# Fitting a minibinder to a Treponema FMN-binding domain

How does a small protein grip a surface that is partly oily and partly bare backbone? This site, on an FMN-binding domain-containing protein from Treponema, combines aromatic and aliphatic side chains with loops whose peptide groups must trade water for other partners when covered. The binder is a 77-residue minibinder. Every structure and binding outcome here is predicted by computation, and none comes from an assay.

Target sequence: MKKTTLRIFTITLALAAFCFAGCSKNEGAAQQVGQSAQAVQPTVRYKDGVYKAVSGIKDDWGGNAEVTITVKDGKITDCEFLSYEKDGTLKGEDYGKTDGVIKNAGLYKIAQNAIKNAEKYGPKLVETQQLDKVDAIAGATVSYELFENVVGIALKEAKAE

Starting binder: DEFVWKMPLRFRGRNYQVNLYRDSESGEYYIIIYRKRRDGSLGRVIKKVYLEVTEEADILKPFIHSLADVLLDEYLQ

A model of the two together, with the target as the first chain:
Amino acid sequence: MKKTTLRIFTITLALAAFCFAGCSKNEGAAQQVGQSAQAVQPTVRYKDGVYKAVSGIKDDWGGNAEVTITVKDGKITDCEFLSYEKDGTLKGEDYGKTDGVIKNAGLYKIAQNAIKNAEKYGPKLVETQQLDKVDAIAGATVSYELFENVVGIALKEAKAE
Amino acid sequence: DEFVWKMPLRFRGRNYQVNLYRDSESGEYYIIIYRKRRDGSLGRVIKKVYLEVTEEADILKPFIHSLADVLLDEYLQ
């Protein structure tokens, strides 16, 4: 469909006739519910199961990541994304500390902001159902590269034929 | 001042370089983000930021990428 094509079909919708079904408005049902484009677009379906993977790449500091993805009823219902330092330590509340203490508040803040943003990637995959719709977050682009890699590995087996 | 380290960085389709320096008077580290030209030379300074740290440079390096991401995101708004 070209941008210059008239969108005439988008105009026909305020049909009171199915007002309680058409609260969304515009697409599909001339406007379907929800937000339109939803019911009409192809939905990616996954094979039910639990898929785990470890990243096939490491970050510049030798860290890696793992993911556990749960699929139920053809959809991703959970995605746990965990990142590790080179020595296998989870990047958690202690990330950015030195010998268990916060010796440098600025460093600790940078480290914790990176984790906070990286923790959003799993939920965003559940929300979007598609890895290519999960955008990188500024401050967490290193973890985004690991996330793309590890999710790509885990979902390879989950794709339905 | 002392040049400590440099790191290439690609952000939203463009190439940058982050240089880490140490101020010889204060002992504090700071970074300068440069735009890179197509020939690989350094172009315009995008941002200069003093870090609130005086630790050894090796402990800063893992986190400079995340900081530069945030600074570039703010610059490109």
């Amino acid at each position: 469909m070209k941008k210059t094509t008239l969108r005439i079909f988008t105009i026909t919708l305020a049909l009171a006739a199915f007002c309680f079904a058409g609260c969304s408005k515009n697409e599909g049902a001339a406007q379907q519910v929800g937000q339109s484009a939803q019911a009409v677009q192809p939905t990616v379906r996954y094979k039910d199961g639990v898929y785990k993977a470890v990243s096939g790449i490491k970050d510049d500091w030798g860290g890696n990541a793992e993911v556990t993805i749960t699929v139920k009823d053809g959809k991703i219902t959970d995605c746990e994304f965990l990142s590790y330092e080179k020595d296998g330590t989870l990047k958690g509340e202690d990330y950015g500390k030195t010998d268990g203490v916060i010796k440098n508040a600025g460093l600790y803040k940078i480290a914790q902001n990176a984790i906070k943003n990286a923790e959003k990637y799993g939920p965003k995959l559940v929300e979007t159902q598609q890895l290519d719709k999960v955008d990188a977050i500024a401050g967490a682009t290193v973890s985004y590269e690991l996330f793309e890699n590890v999710v790509g590995i885990a979902l390879k087996e989950a794709k339905a034929e | 001042d002392e040049f400590v380290w440099k790191m290439p960085l690609r952000f939203r389709g463009r190439n940058y370089q982050v240089n880490l320096y140490r101020d010889s008077e204060s002992g504090e580290y700071y970074i300068i983000i440069y735009r890179k030209r197509r020939d690989g030379s350094l172009g315009r300074v995008i941002k200069k930021v003093y870090l609130e740290v005086t630790e050894e440079a090796d402990i800063l390096k893992p986190f400079i990428h995340s900081l530069a991401d945030v600074l570039l995101d703010e610059y490109l708004q």

The binder initially lays a helix across the site. Its Lys61 and Pro62 meet target Trp61, its Phe63 and Leu67 cover a hydrophobic patch around target Ile110, and its Ser66, Asp69 and Asp73 face the target's Ala138–Thr141 stretch. Mutations always refer to the binder, and each mutant is compared with its parent, the best design so far.

## The helix and the glycine-containing loop

If p.Glu55Asn and p.Asp69Glu are made together, would you expect a stronger or weaker binder?

Much stronger, by prediction, and this mutant becomes the parent. Binder Asp69 already hydrogen-bonds to target Thr141. Glu69, one methylene longer, keeps that bond and also bonds to the backbone of target Gly139 and Ala140. In a binder loop, Glu55 grazes target Lys103 and Asn104, while Asn55 finds no lasting partner. The binder resettles, moving its His65 from target Val142 to Trp61. Glutamate's reach plausibly helps, although this pair cannot separate the credit.

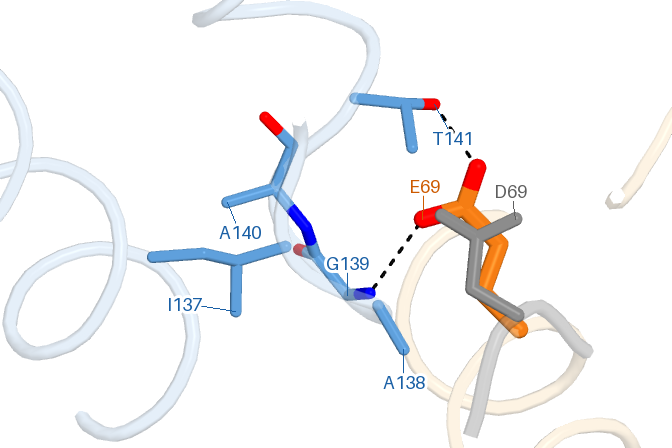
The p.Asp69Glu site, with the old side chain gray, the new one orange and target residues Ile137 to Thr141 blue. Here and below, any dashes link polar atoms that lie close in one sampled model; the description keeps to bonds found in a majority of the models.

Does the p.Glu69Thr mutant retain less predicted affinity than the parent?

Yes, far less. Binder Thr69 still bonds to the backbone of target Gly139, but gives up glutamate's hydrogen bonds to Ala140 and Thr141. A short, neutral side chain seems a poor substitute for an extended carboxylate.

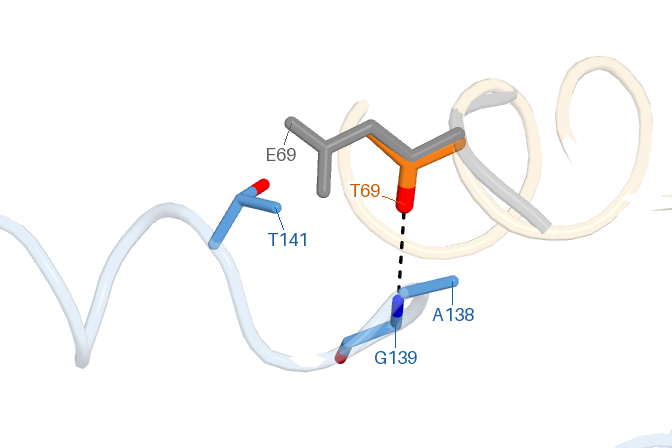
The p.Glu69Thr site beside target Ala138, Gly139 and Thr141, with the old binder laid onto the new pose.

## The hydrophobic face of the helix

Do p.Lys61Val and p.Leu67Trp cost us anything in binding?

Yes, the predicted loss is large. In the parent, binder Lys61 lies against target Trp61 and binder Leu67 against target Ile110. The mutant cannot be placed reliably, so its contacts are unknown. Valine may be too short or tryptophan too bulky.

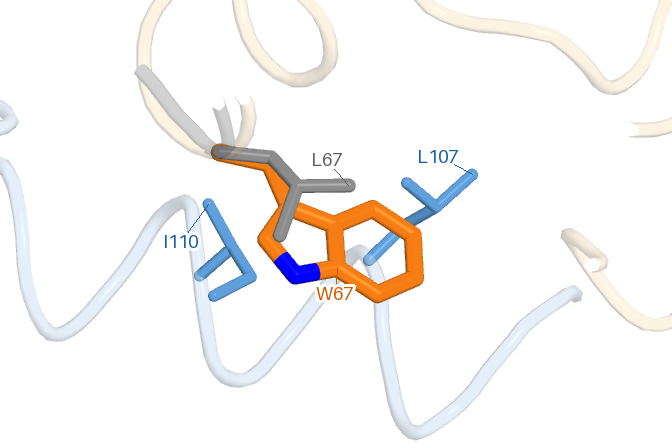
The p.Leu67Trp site with target Leu107 and Ile110.

How would p.Leu67Ile change the binder's engagement with the target?

It greatly weakens the modelled engagement. Binder Leu67 rests against target Ile110, but its isomer yields no dependable arrangement. Isoleucine is similarly oily and branches nearer the backbone, which suggests that shape or helix preference matters here.

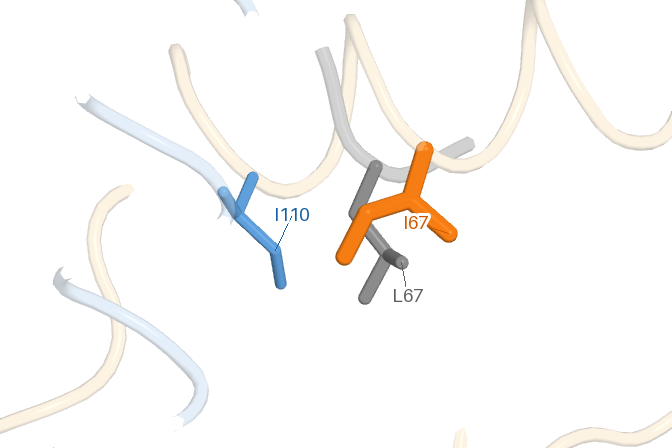
The p.Leu67Ile site with target Ile110.

Can you tell me if p.Pro62Ala with p.Phe63Ile compromises binding?

Yes, predicted binding is badly compromised. Binder Pro62 normally meets target Trp61, while binder Phe63 sits among target Tyr95, Gly96, Leu107 and Ala111. The mutant's placement is uncertain, and this pair alone cannot show which mutation is responsible.

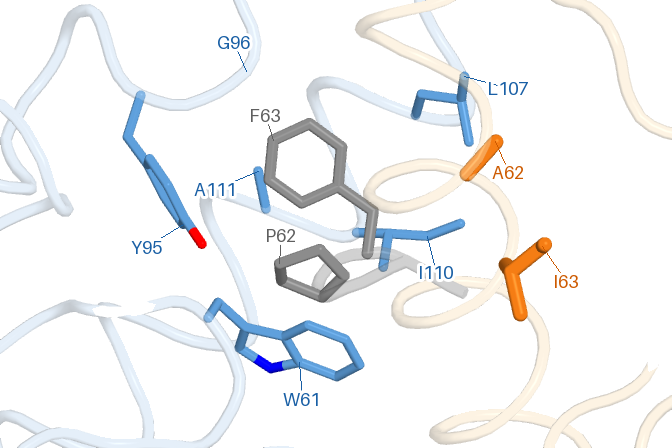
The p.Pro62Ala and p.Phe63Ile mutant laid onto the parent's pose, near target Trp61, Tyr95, Leu107 and Ile110.

## The approach loop and the neighbouring helix

If p.Leu60Gln is made, would you expect a stronger or weaker binder?

Much stronger in the prediction, and the mutation is carried forward. Binder Leu60, in the loop before the helix, has no consistent target partner, whereas Gln60 hydrogen-bonds to the backbone of target Lys97. Binder Val49 and Tyr50 also pick up target Leu6, and the backbone of binder Leu51 bonds to target Asn104. A polar side chain probably suits this edge better than an unpartnered oily one.

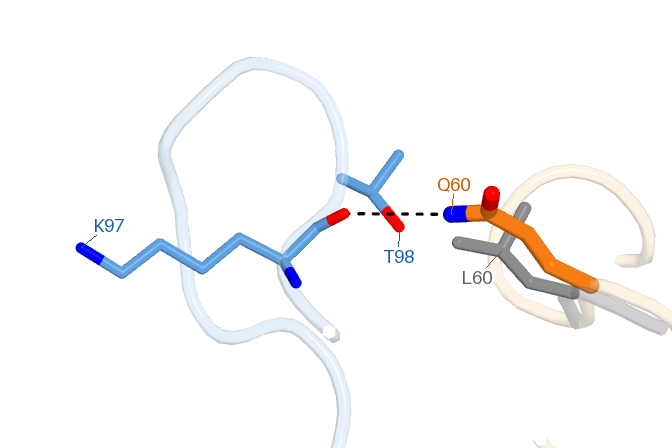
The p.Leu60Gln site beside target Lys97 and Thr98, with the old binder laid onto the new pose.

Does the mutant with p.Pro62Asp and p.Glu69Val retain less predicted affinity than the parent?

Yes, much less, and no trustworthy complex emerges. Aspartate puts a charge where binder Pro62 touches target Trp61. Valine's side chain cannot reproduce the hydrogen bonds from binder Glu69 to the target's Gly139–Thr141 backbone. Either change could explain the loss.

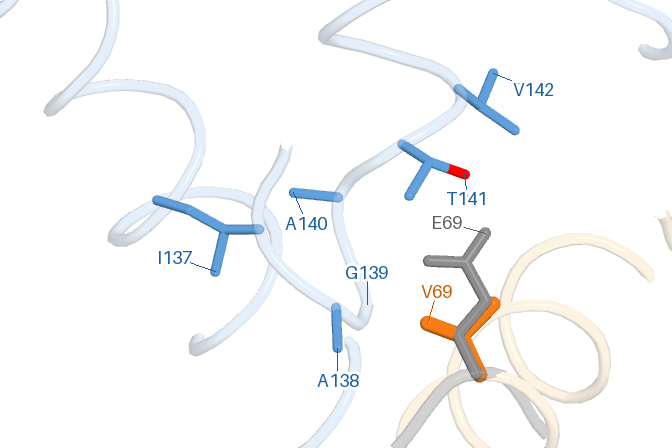
The p.Glu69Val site near target Ile137 to Val142, with the mutant laid onto the parent's pose.

Does p.Asp58Pro cost us anything in binding?

Yes, predicted binding falls. Asp58, in the binder's loop, lies against target Lys103, while Pro58 only brushes target Leu107. The binder moves, and its Asn55 gains a bond to the backbone of target Lys103, but contacts with target Leu6 and a salt bridge to Arg7 disappear. Proline's rigidity may redirect the loop.

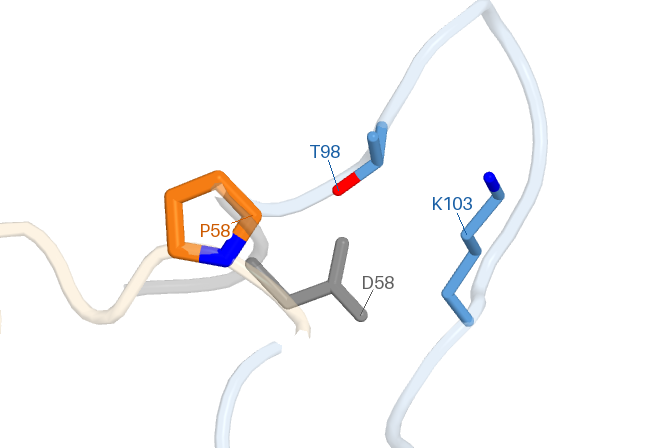
The p.Asp58Pro site with target Thr98 and Lys103.

How would p.Glu69His change engagement with the target?

It sharply weakens the computed engagement, leaving the binder's position unresolved. Binder Glu69 bonds to backbone where a target loop enters a helix, a setting that often welcomes negative charge. A mostly neutral histidine ring probably cannot fill that role.

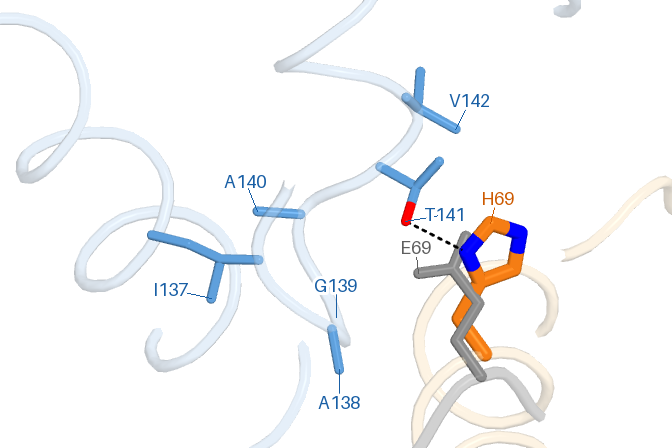
The p.Glu69His site with target Ile137 to Val142.

Can you tell me if p.Leu67Phe with p.Glu69Leu compromises binding?

Yes, severely, according to the prediction. Binder Leu67 touches target Ile8, Ile11 and Ile110 in this parent, and phenylalanine may crowd them. Leucine at binder position 69 lacks glutamate's hydrogen-bonding group. Without a reliable structure, both explanations remain tentative.

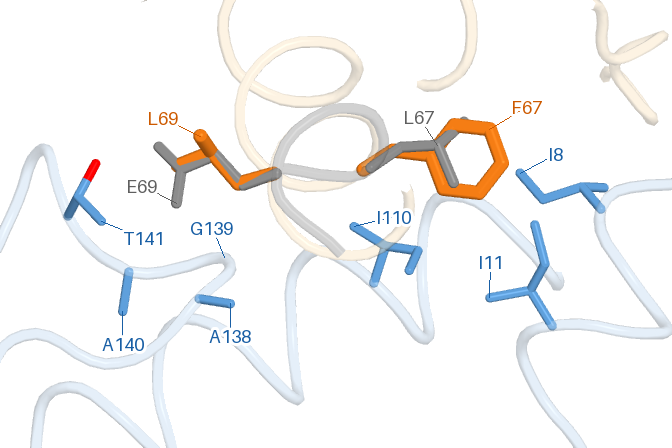
The p.Leu67Phe and p.Glu69Leu mutant laid onto the parent's pose, near target Ile8, Ile11, Ile110 and Ala138 to Thr141.

If p.Gln60Phe and p.Glu69Asp are made, would you expect a stronger or weaker binder?

Far weaker, as modelled. Binder Phe60 loses glutamine's bond to target Lys97. Binder Asp69 keeps its charge and still bonds to target Gly139 and Thr141, but misses the backbone of Ala140 and Thr141. This hints that length matters alongside charge, though either mutation may contribute.

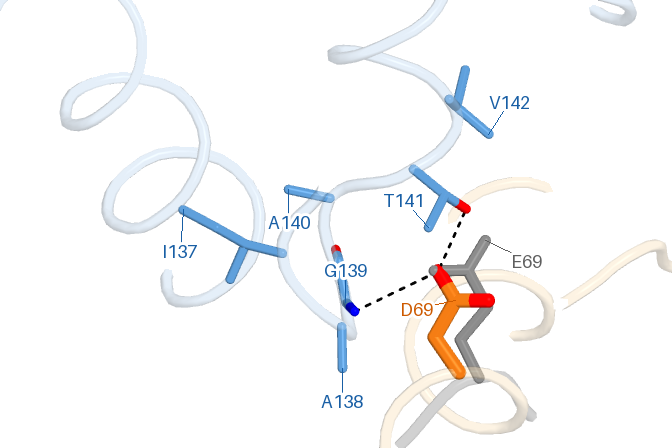
The p.Glu69Asp site with target Ile137 to Val142.

## Packing along the helix

Does the p.His65Pro mutant retain less predicted affinity than the parent?

Yes, far less. Binder Pro65 keeps histidine's contact with target Trp61 and adds Val142, so local contacts do not explain the drop. Proline lacks a backbone amide hydrogen and may distort the helix. Farther away, contacts with target Leu6 and Arg7 are lost.

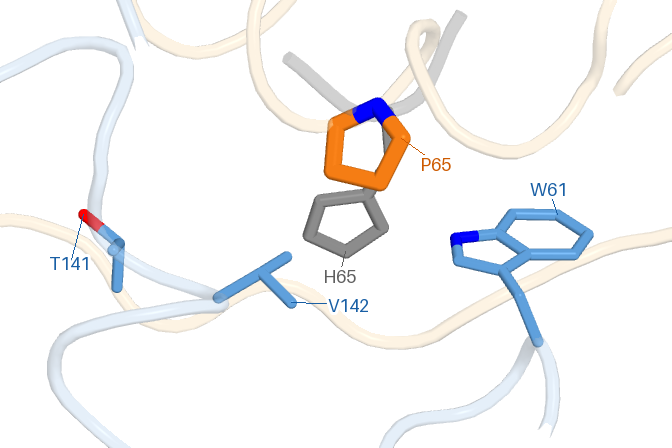
The p.His65Pro site with target Trp61, Thr141 and Val142.

Does p.Phe63Ile alone cost us anything in binding?

No, it gains predicted binding, and this mutant becomes the parent. Binder Phe63 here contacts target Tyr95, Gly96 and Ala111. Ile63 keeps these and adds target Leu107 and Ile110, although contacts with Arg7 lapse elsewhere. The branched chain seems to fit the patch better than a flat ring. This casts suspicion on p.Pro62Ala in the earlier pair, though that mutant has a different parent.

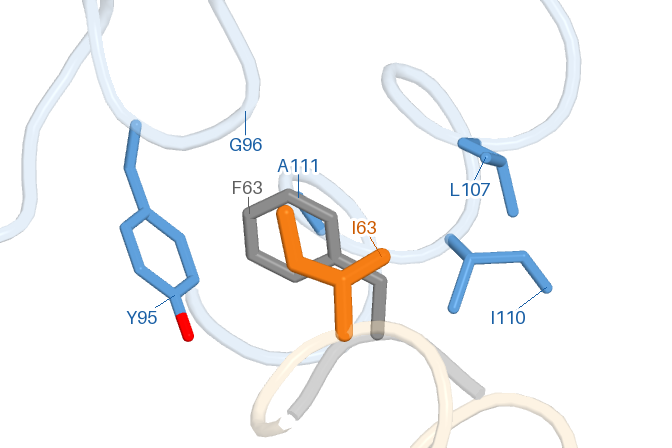
The p.Phe63Ile site with target Tyr95, Gly96, Leu107, Ile110 and Ala111.

How would p.Val70Leu change engagement with the target?

It leaves predicted engagement about the same, so the parent stays. Binder Val70 skims target Ala138 and Gly139, and Leu70 settles against them. Contacts with target Leu6 and Arg7 also appear, but binder Glu69 loses touch with target Ala138, so the changes may offset each other.

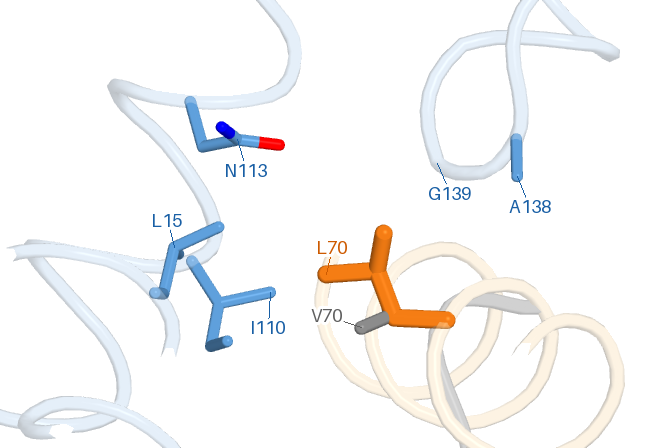
The p.Val70Leu site near target Ile110, Ala138 and Gly139, with the old binder laid onto the new pose.

## The rim of the interface

Can you tell me if p.Gln60Thr compromises binding?

No, predicted binding is essentially intact, and the parent is kept. Binder Thr60 gives up the bond to target Lys97 and has no regular partner, while contacts with target Arg7 and Leu15 appear elsewhere. Polarity and modest size may matter more here than that particular bond.

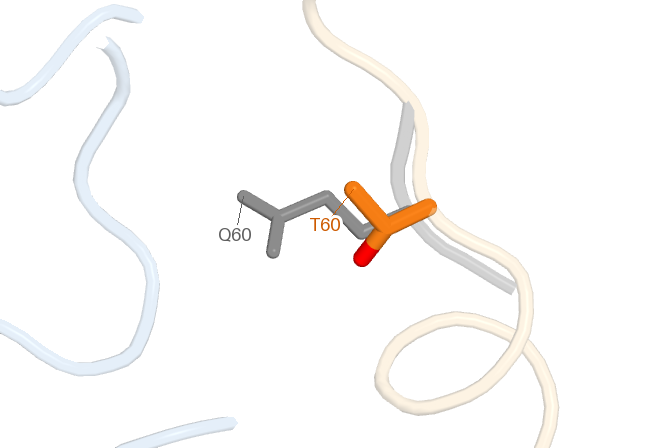
The p.Gln60Thr site, with the old binder laid onto the new pose and no target residue near enough to draw.

If p.Gln60Trp is made, would you expect a stronger or weaker binder?

Much weaker, by prediction, with no convincing bound arrangement. Tryptophan replaces the amide that bonds to target Lys97, but threonine shows that bond to be dispensable. Bulk and hydrophobicity are the likelier problems.

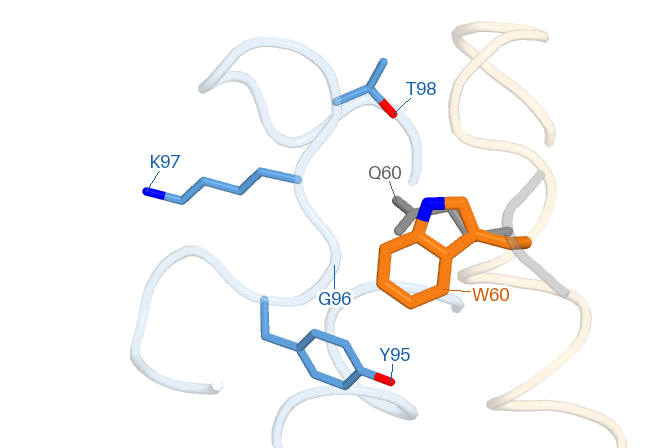
The p.Gln60Trp mutant laid onto the parent's pose, near target Tyr95 to Thr98.

Does the mutant with p.Leu51Phe and p.Asp73Glu retain less predicted affinity than the parent?

No, it retains about the same, and neither mutation is kept. In the binder's loop, Phe51 meets target Leu107, but the backbone bonds from binder positions 51 and 52 to target Asn104 vanish. On the helix, Glu73 touches target Ala138 just as Asp73 does, and elsewhere binder Asp58 gains a bond to target Thr98. The exchange appears roughly even.

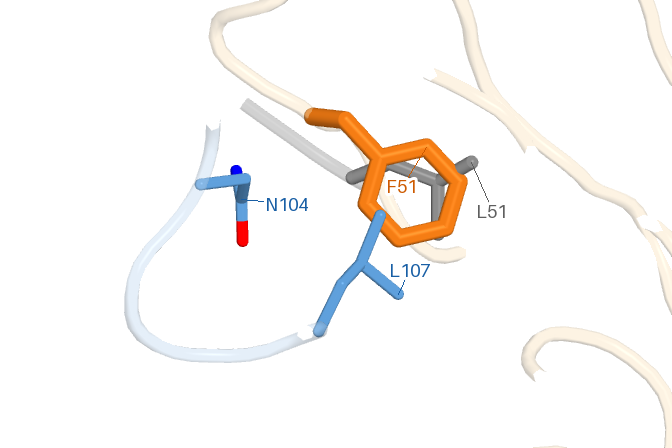
The p.Leu51Phe site with target Asn104 and Leu107.

## The whole interface

The best design carries p.Glu55Asn, p.Leu60Gln, p.Phe63Ile and p.Asp69Glu. It is predicted to bind far better than the starting binder, with a confidently modelled interface.

Final binder: DEFVWKMPLRFRGRNYQVNLYRDSESGEYYIIIYRKRRDGSLGRVIKKVYLEVTNEADIQKPIIHSLAEVLLDEYLQ

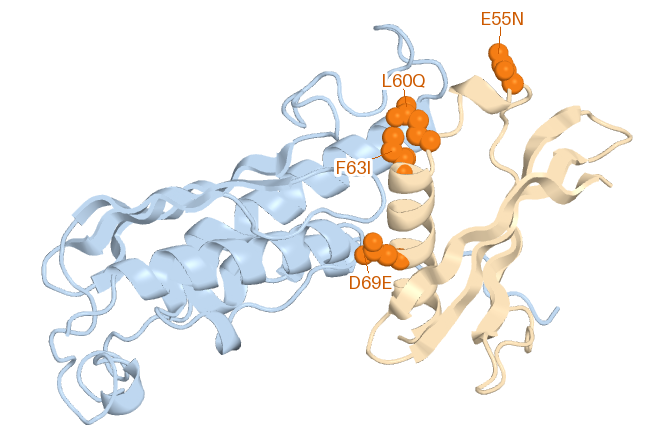
The whole final complex, with the target pale blue, the binder pale orange and side chains that differ from the start as orange spheres.

What does this target want from a binder? The predictions favor a helix with glutamate at position 69, apparently for the reach and charge to engage the target's Gly139–Thr141 backbone, supported by binder Ser66. They favor isoleucine at 63 and leucine at 67 against the patch around target Ile110, and they retain binder Lys61, Pro62 and His65 around target Trp61, although the first two are only changed in paired mutations. In the preceding loop, they favor aspartate over proline at 58 and a modest polar residue, glutamine or threonine, at 60.

The predictions argue against shorter or uncharged side chains at binder position 69, large hydrophobic ones at 60, proline at 65, and even a close substitute such as isoleucine at 67. Added bulk at 51, 70 and 73 is tolerated in the mutants tried, but brings no clear predicted gain.